# A nanobody against nitrogen regulatory protein P-II, swap by swap

Our starting design is a nanobody facing nitrogen regulatory protein P-II from Treponema.

The target sequence: MFRAEIIANNSVQDDIIEVLEENIPGILYTIQPLAHGRGGNDYKLGSGTWPETNFILVSYIDDEDKDSVRAIIAAVKKRFPDEGIKLFFVRAED

The starting binder: DVQLQESGGGLVQAGGSLRLSCAASGSLSSFSSVGWWRQAPGKEREFVARILKRDILDLADSVKGRFTISIDSAENTLALQMNRLKPEDTAVYYCFARGWGRYWGQGTQVTVSS

Predicted structure:
């Protein structure tokens, strides 16, 4: 089991959720819908604008779905190359 | 009840090609993703390639540029075209489908001789 952590610009939240749900039926996730931070590539602090803020999505997924999540996020990155999108995995047990 | 059946495995010399096929008892388009895993003796099962919704293709780095994954809608089969095969590609290859459940084929042996 893995915990998937997605930290991304709020502008792509709906796109990420749609592709995840379409490709991983029954995926469960929790979203922190407003987060501020500093990224490694481009740096978006949300100064004066709501659309420039980040969200954090956390999902616990089975081992077979890990590479699907990676492929989904890679595809979203290609579609929105200027948006900050980061994906991390942590091995987990429940 | 979903059943997956692989075919096309065999023995081939290094540098050669093989085409694997996977037939499903239901429509392959009904799954959220379909793909291939492989397992070499004494190793864990590893990801090879998959097709996700929205034409998202995913291939393991070790097979990029050598393997091609596709669906033949008319025949309802998933294919893996394997070119420039190496001895390290030797494994049992499993068809995998993801929907609300997780479905595995029985596997087909691919052996690449040096």
């Amino acid at each position: 089991m893995f915990r998937a952590e997605i930290i991304a610009n709020n502008s792509v939240q709906d796109d990420i959720i749609e592709v995840l749900e379409e490709n991983i039926p029954g995926i469960l996730y929790t979203i922190q819908p407003l987060a501020h931070g500093r990224g490694g590539n481009d740096y978006k602090l949300g100064s004066g604008t709501w659309p420039e803020t980040n969200f954090i999505l956390v999902s616990y997924i089975d081992d077979e779905d890990k590479d699907s999540v990676r492929a989904i996020i890679a595809a979203v990155k290609k579609r929105f190359p200027d948006e900050g999108i980061k994906l991390f995995f942590v091995r987990a047990e429940d | 009840d979903v059943q997956l059946q692989e075919s096309g495995g065999g023995l081939v010399q290094a540098g050669g090609s093989l085409r694997l096929s996977c037939a499903a008892s239901g429509s392959l388009s009904s799954f959220s993703s379909v793909g291939w895993w492989r397992q070499a003796p004494g190793k864990e099962r590893e990801f090879v390639a998959r097709i996700l919704k929205r034409d998202i293709l995913d291939l393991a780095d070790s097979v990029k540029g050598r393997f091609t994954i596709s669906i033949d809608s008319a025949e309802n089969t998933l294919a893996l075209q394997m070119n420039r095969l190496k001895p390290e590609d030797t494994a049992v290859y499993y068809c995998f489908a993801r929907g609300w459940g997780r479905y595995w084929g029985q596997g087909t042996q691919v052996t690449v001789s040096s």

Every structure and binding outcome here is computed, and none is measured. Numbering runs sequentially along each chain, with no antibody scheme.

The binder sits against two target helices and their neighboring loops, a surface rich in acidic side chains. From CDR2, Arg54 pairs with target Glu18 and Glu22, while Leu52 lies between target Asn23 and Ser68. From CDR3, Arg98 and Arg102 reach the acidic stretch spanning target Asp62 to Asp65. Each variant makes its swaps in the best design so far and is compared with it.

## 1. Positions 53, 99 and 100

With Lys53 to Tyr, Gly99 to Phe and Trp100 to Leu, the predicted interaction loses strength against the start. Lys53 lay along target Glu22 and Asn23, and Trp100 covered target Pro25 and Gly26. Losing a positive charge and a broad ring may hurt, but the variant's placement is too uncertain to tell.

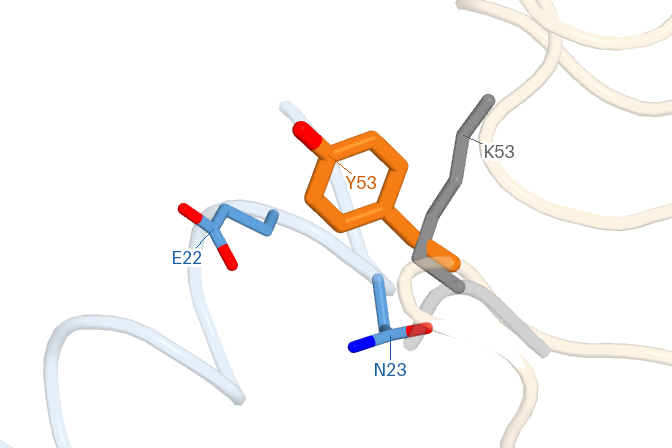
Lys53 to Tyr near target Glu22 and Asn23, with the old side chain gray, the new one orange and target residues blue. Dashes in these pictures mark polar contacts in a single prediction; the text follows the consensus of the predictions, so the two can differ.

## 2. Positions 32, 101 and 102

Take Ser32 to Asn, Gly101 to Thr and Arg102 to Ser: the binder is now expected to bind less readily. Ser32 hydrogen-bonded to the backbone of target Asn23, and Arg102 formed salt bridges with target Asp62, Glu64 and Asp65. No reliable pose emerges, though serine cannot supply arginine's charge.

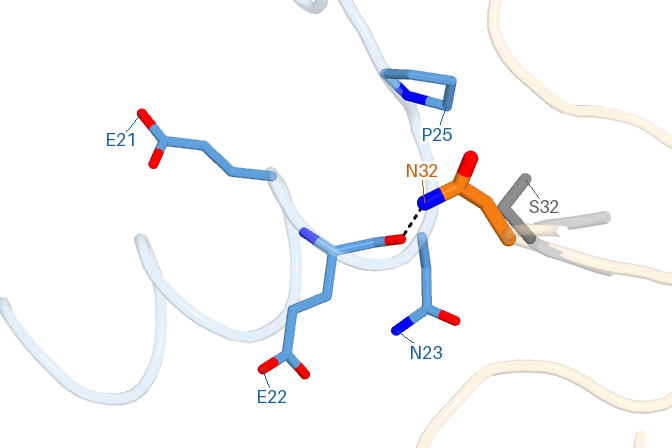
Ser32 to Asn near target Glu21, Glu22, Asn23 and Pro25.

## 3. Positions 53 and 100

It would seem that Lys53 to Thr and Trp100 to Arg leave predicted affinity lower. Threonine has less reach along target Glu22, and arginine may be a poor substitute for a ring against target Pro25. Both ideas are tentative, since the pose is unresolved.

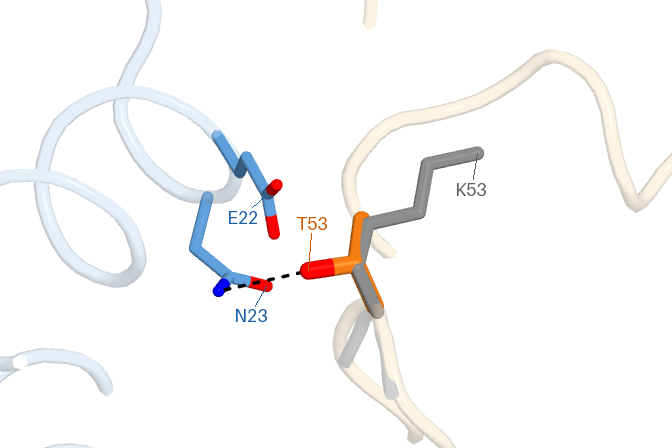
Lys53 to Thr beside target Glu22 and Asn23.

## 4. Positions 32, 52 and 96

For Ser32 to Asp, Leu52 to Tyr and Phe96 to Ser, the computed outcome is negative for binding. Phe96 rested against target Glu64, and serine offers much less surface. Aspartate also brings negative charge toward an acidic target. Without a dependable pose, we cannot single out a cause.

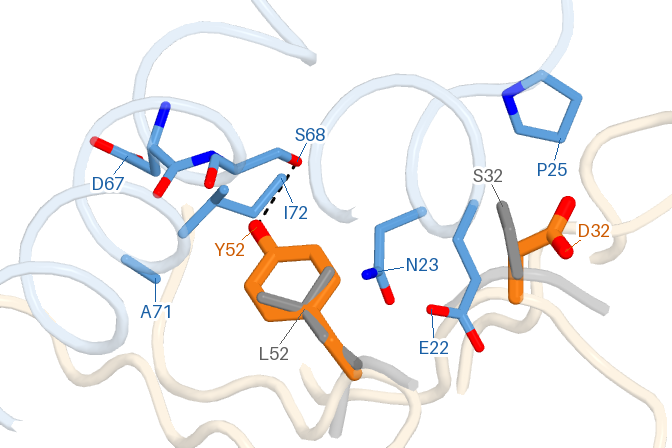
Leu52 to Tyr and Ser32 to Asp, with target Asn23, Pro25 and Ser68 among the residues shown.

## 5. Positions 52 and 99

Binding-wise, the variant with Leu52 to Phe and Gly99 to Ser is predicted to be improved, and we carry both forward. Phe52 keeps leucine's contacts with target Asn23 and Ser68 and extends to target Ala71 and Ile72. Ser99, like glycine, only grazes target Pro25. Elsewhere, Arg98 settles against that proline, while Ser32 loses its hydrogen bond and Ile56 and Arg102 give up some packing. Fuller nonpolar contact between the helices may help, but neither swap is tested alone.

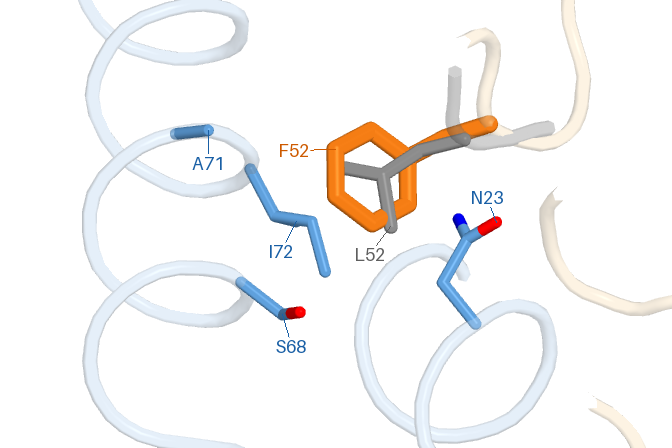
Leu52 to Phe among target Asn23, Ser68, Ala71 and Ile72.

## 6. Positions 32 and 99

Under Ser32 to Leu and Ser99 to Ile, modelled binding is greatly impaired. Both serines sat near target Pro25, with Ser32 also against target Asn23. Larger, branched side chains might crowd this loop, although the variant cannot be placed with confidence.

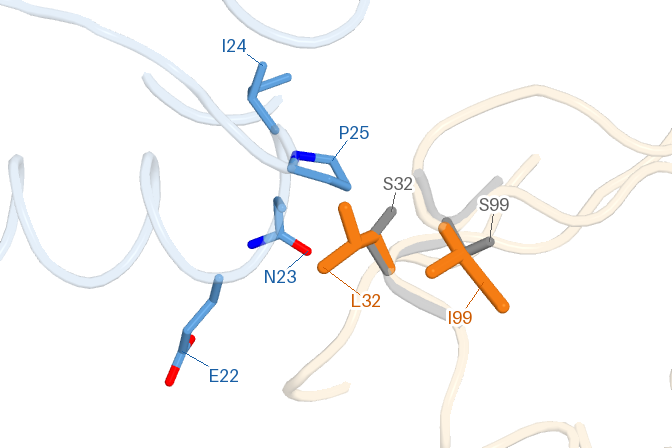
Ser32 to Leu and Ser99 to Ile, laid onto the earlier design's pose, near target Glu22 through Pro25.

## 7. Positions 29, 52 and 55

With Ser29 to Leu, Phe52 to Leu and Asp55 to Gly, the predicted interaction loses a great deal of strength. Of these, only Phe52 held steady contact with the target, between the helices. The new pose is uncertain, so contacts cannot separate the swaps.

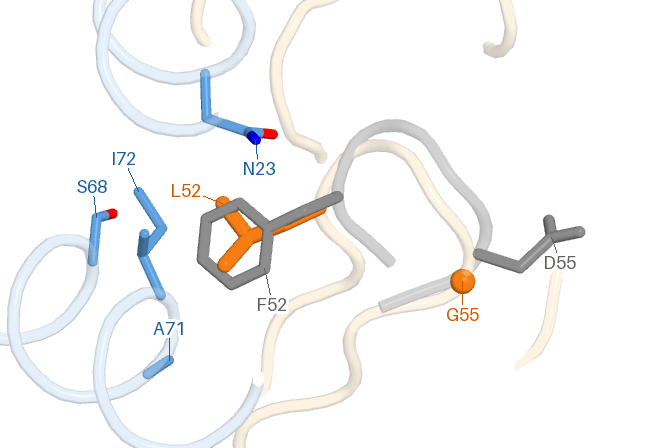
Phe52 to Leu and Asp55 to Gly, with target Asn23, Ser68, Ala71 and Ile72.

## 8. Positions 52 and 55

Take just Phe52 to Leu and Asp55 to Gly: the binder is expected to bind far less readily. Again it has no reliable pose, so the loss does not require Leu29. Asp55 had no lasting target contact, but flexible glycine could loosen CDR2 from within.

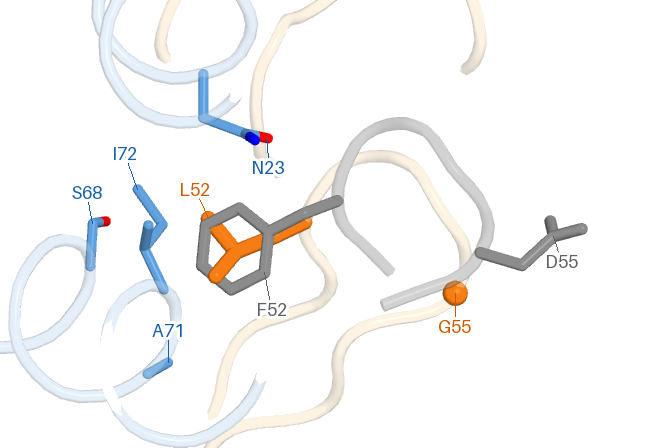
Phe52 to Leu and Asp55 to Gly near target Asn23, Ser68, Ala71 and Ile72.

## 9. Positions 29, 52 and 58

It would seem that Ser29 to Leu, Phe52 to Leu and Asp58 to Thr leave predicted affinity higher, and all three go forward. Leu29 makes no steady target contact. Leu52 keeps target Asn23, Ser68 and Ile72 but lets go of Ala71, which Thr58 touches as aspartate did. Framework Trp37 and Phe47 gain contact with target Glu64 and Asp67 respectively, and Arg50 hydrogen-bonds to that glutamate's backbone. Arg98 loses its packing against target Pro25.

Removing a negative charge near target Asp67 plausibly helps. This variant differs from variant 7 only in having Asp55 and Thr58, so that pair matters, and leucine at 52 is evidently workable.

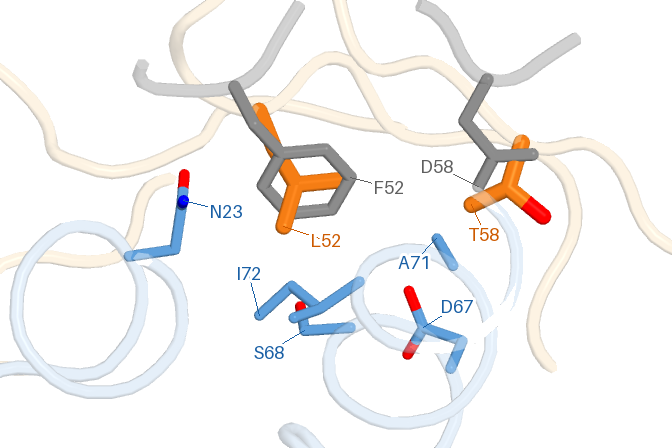
Phe52 to Leu and Asp58 to Thr, with target Asn23, Asp67, Ser68, Ala71 and Ile72.

## 10. Positions 32, 50 and 54

For Ser32 to Gly, Arg50 to Gly and Arg54 to Tyr, the computed outcome is strongly negative for binding. Gly32 only brushes the target. Gly50 loses arginine's salt bridge to target Asp67 and hydrogen bonds to target Glu64 and Ser68. Tyr54 lies against target Val19 and Glu22, but the salt bridges to target Glu18 and Glu22 vanish. Lys53 now pairs with that Glu22 and Ile56 reaches target Ile72, apparently too little compensation.

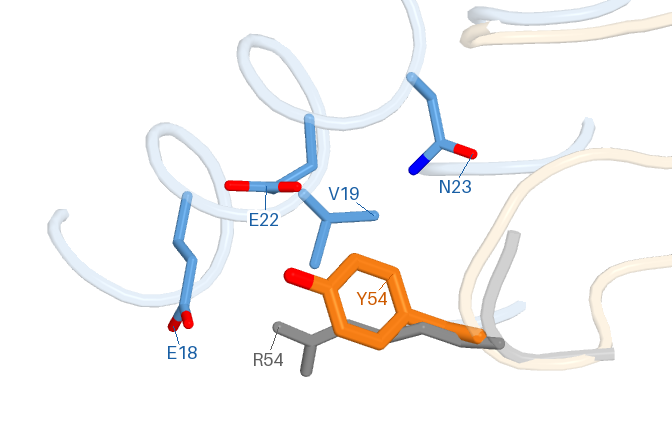
Arg54 to Tyr beside target Glu18, Val19, Glu22 and Asn23.

## 11. Positions 50, 98 and 102

Binding-wise, the variant with Arg50 to Asn, Arg98 to Lys and Arg102 to Phe is predicted to be severely impaired. Asn50 keeps only the hydrogen bond to target Ser68. Lys98 still pairs with target Asp65 but loses the hydrogen bond to target Pro25's backbone. Phe102 covers target Asp62, Glu64 and Asp65 without arginine's salt bridges. Ser32 regains its hydrogen bond, yet covering these acids seems a poor replacement for pairing with them.

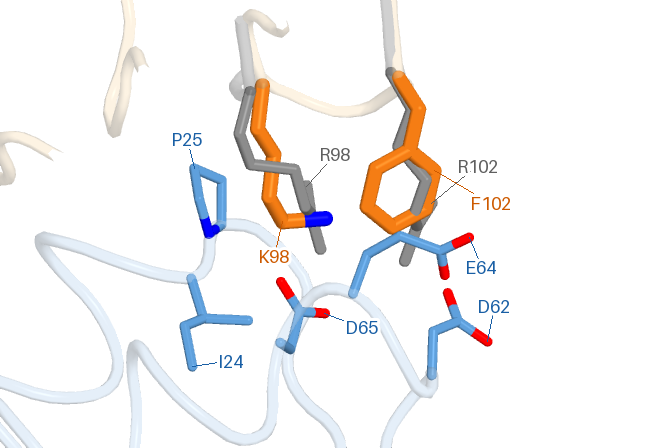
Arg102 to Phe and Arg98 to Lys, with target Ile24, Pro25, Asp62, Glu64 and Asp65.

## 12. Positions 50, 98 and 99

Under Arg50 to His, Arg98 to Asn and Ser99 to Glu, modelled binding is greatly impaired. His50 touches target Asp67 and Ser68 without arginine's polar bonds. Asn98 merely skims target Pro25 and Asp65, Glu99 has no steady contact, and Thr58 and Phe96 lose their packing. The shorter side chains at 50 and 98 probably lack both reach and charge.

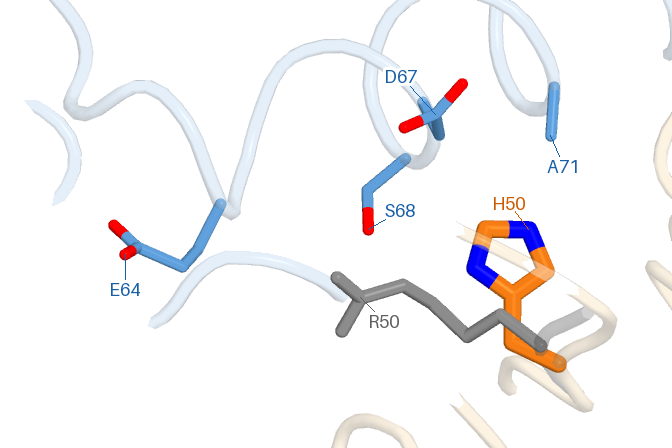
Arg50 to His near target Glu64, Asp67, Ser68 and Ala71.

## 13. Positions 32, 53 and 58

With Ser32 to Asn, Lys53 to Arg and Thr58 to Asp, the predicted interaction loses much of its strength. Arginine preserves the charge beside target Glu22, but asparagine adds bulk where serine met target Asn23, and aspartate restores an acid by target Ala71. The pose is too uncertain to apportion the loss.

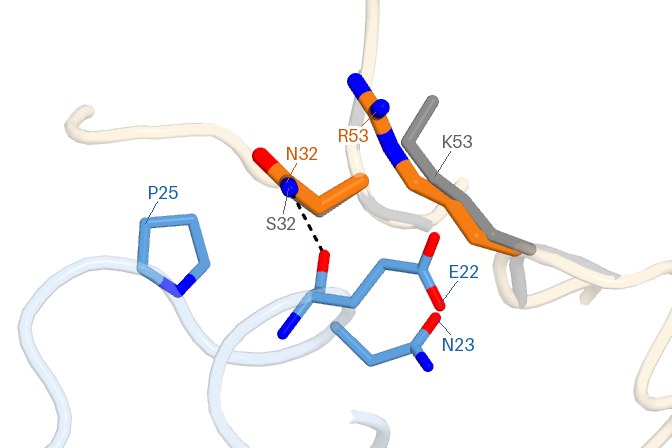
Ser32 to Asn and Lys53 to Arg beside target Glu22, Asn23 and Pro25.

## 14. Positions 54, 100 and 102

Take Arg54 to Phe, Trp100 to Gly and Arg102 to Gln: the binder is expected to bind far less readily. These swaps remove the charges paired with target Glu18, Glu22, Asp62 and Asp65, plus the ring over target Pro25. Any could matter, and no trustworthy pose emerges.

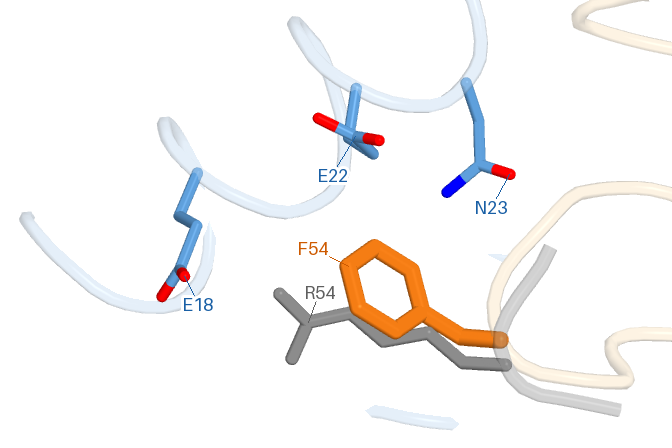
Arg54 to Phe near target Glu18, Glu22 and Asn23.

## 15. Positions 53 and 96

It would seem that Lys53 to Ser and Phe96 to Tyr leave predicted affinity lower. Ser53 keeps the backbone hydrogen bond to target Asn23 but loses lysine's packing along target Glu22 and Asn23. Tyr96 meets target Glu64 as phenylalanine did. The contacts point toward position 53, without isolating it.

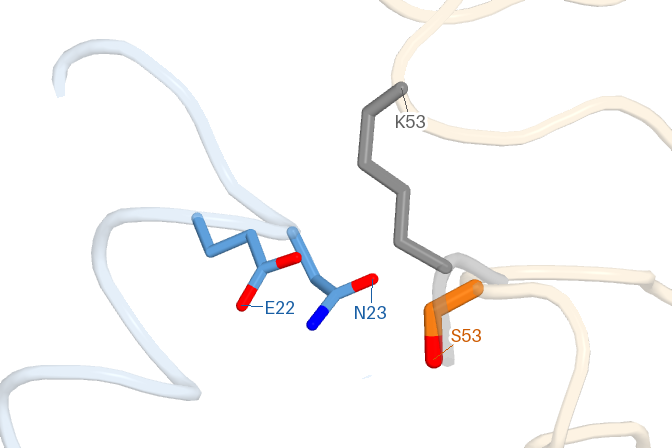
Lys53 to Ser beside target Glu22 and Asn23.

## 16. Positions 32, 56 and 96

For Ser32 to Thr, Ile56 to Val and Phe96 to Thr, the computed outcome is strongly negative for binding. Ile56 lay against target Ala71 and Ala75, and Phe96 against target Glu64. Smaller side chains may leave gaps there, while Thr32 adds a branch beside target Pro25, but the placement is unreliable.

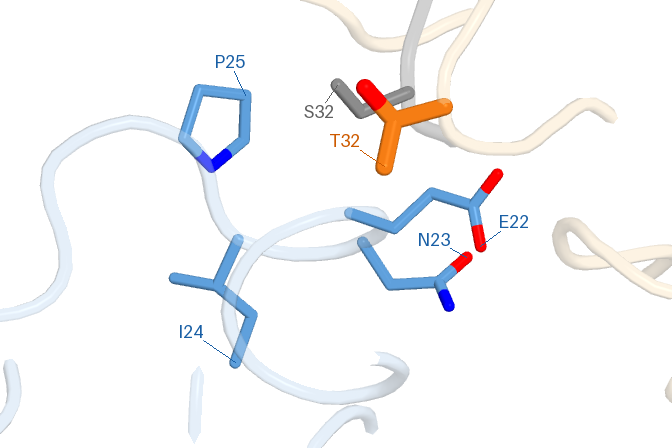
Ser32 to Thr near target Glu22, Asn23, Ile24 and Pro25.

## 17. Positions 58 and 98

Binding-wise, the variant with Thr58 to Lys and Arg98 to Tyr is predicted to be severely impaired. Tyrosine cannot reproduce the salt bridge to target Asp65, and lysine may fit poorly where threonine met target Ala71. With the pose unresolved, both remain guesses.

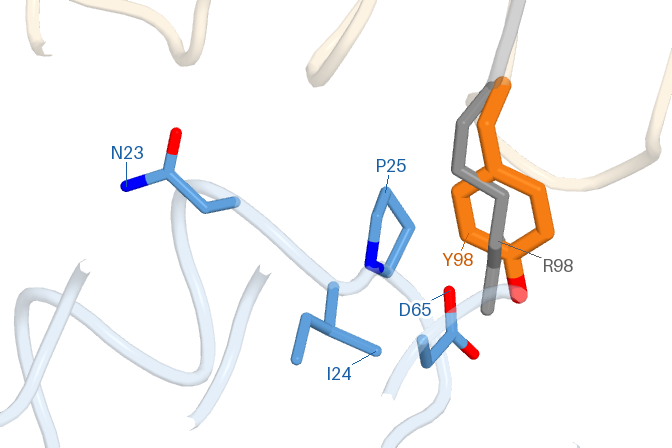
Arg98 to Tyr, laid onto the earlier design's pose, with target Asn23, Ile24, Pro25 and Asp65.

## The overall best

Variant 9 comes out on top: DVQLQESGGGLVQAGGSLRLSCAASGSLLSFSSVGWWRQAPGKEREFVARILKRDILTLADSVKGRFTISIDSAENTLALQMNRLKPEDTAVYYCFARSWGRYWGQGTQVTVSS

It differs from the start by Ser29 to Leu, Asp58 to Thr and Gly99 to Ser. Its predicted binding is far better, with moderate confidence in the interface.

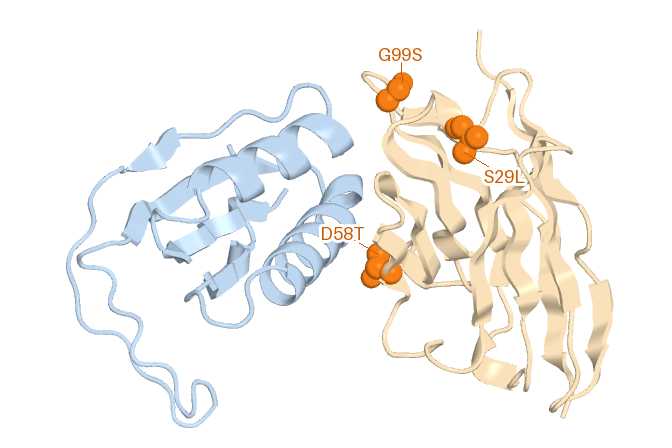
The final complex, with the target pale blue, the binder pale orange and side chains that differ from the start as orange spheres.

## What this target wants

The predictions favor long, positive side chains facing the target's acids: Arg50 at target Asp67, Arg54 at target Glu18 and Glu22, Arg98 at target Asp65, and Arg102 at target Asp62 and Asp65. Lys53 lies along target Glu22, and framework Arg45 pairs with target Glu64.

They also favor nonpolar cover: leucine or phenylalanine at 52 between the helices, Ile56 against target Ala71 and Ala75, and Trp100 over target Pro25. Binder Trp37, Phe96 and Trp104 gather around target Glu64, with Phe47 against target Asp67. Beside these, the predictions prefer a small Ser32 and a neutral Thr58.

Since the swaps always come in groups, the cautions are inferences: avoid stripping out the arginines, adding acids near the interface, crowding position 32, shrinking the nonpolar contacts or putting glycine at 55.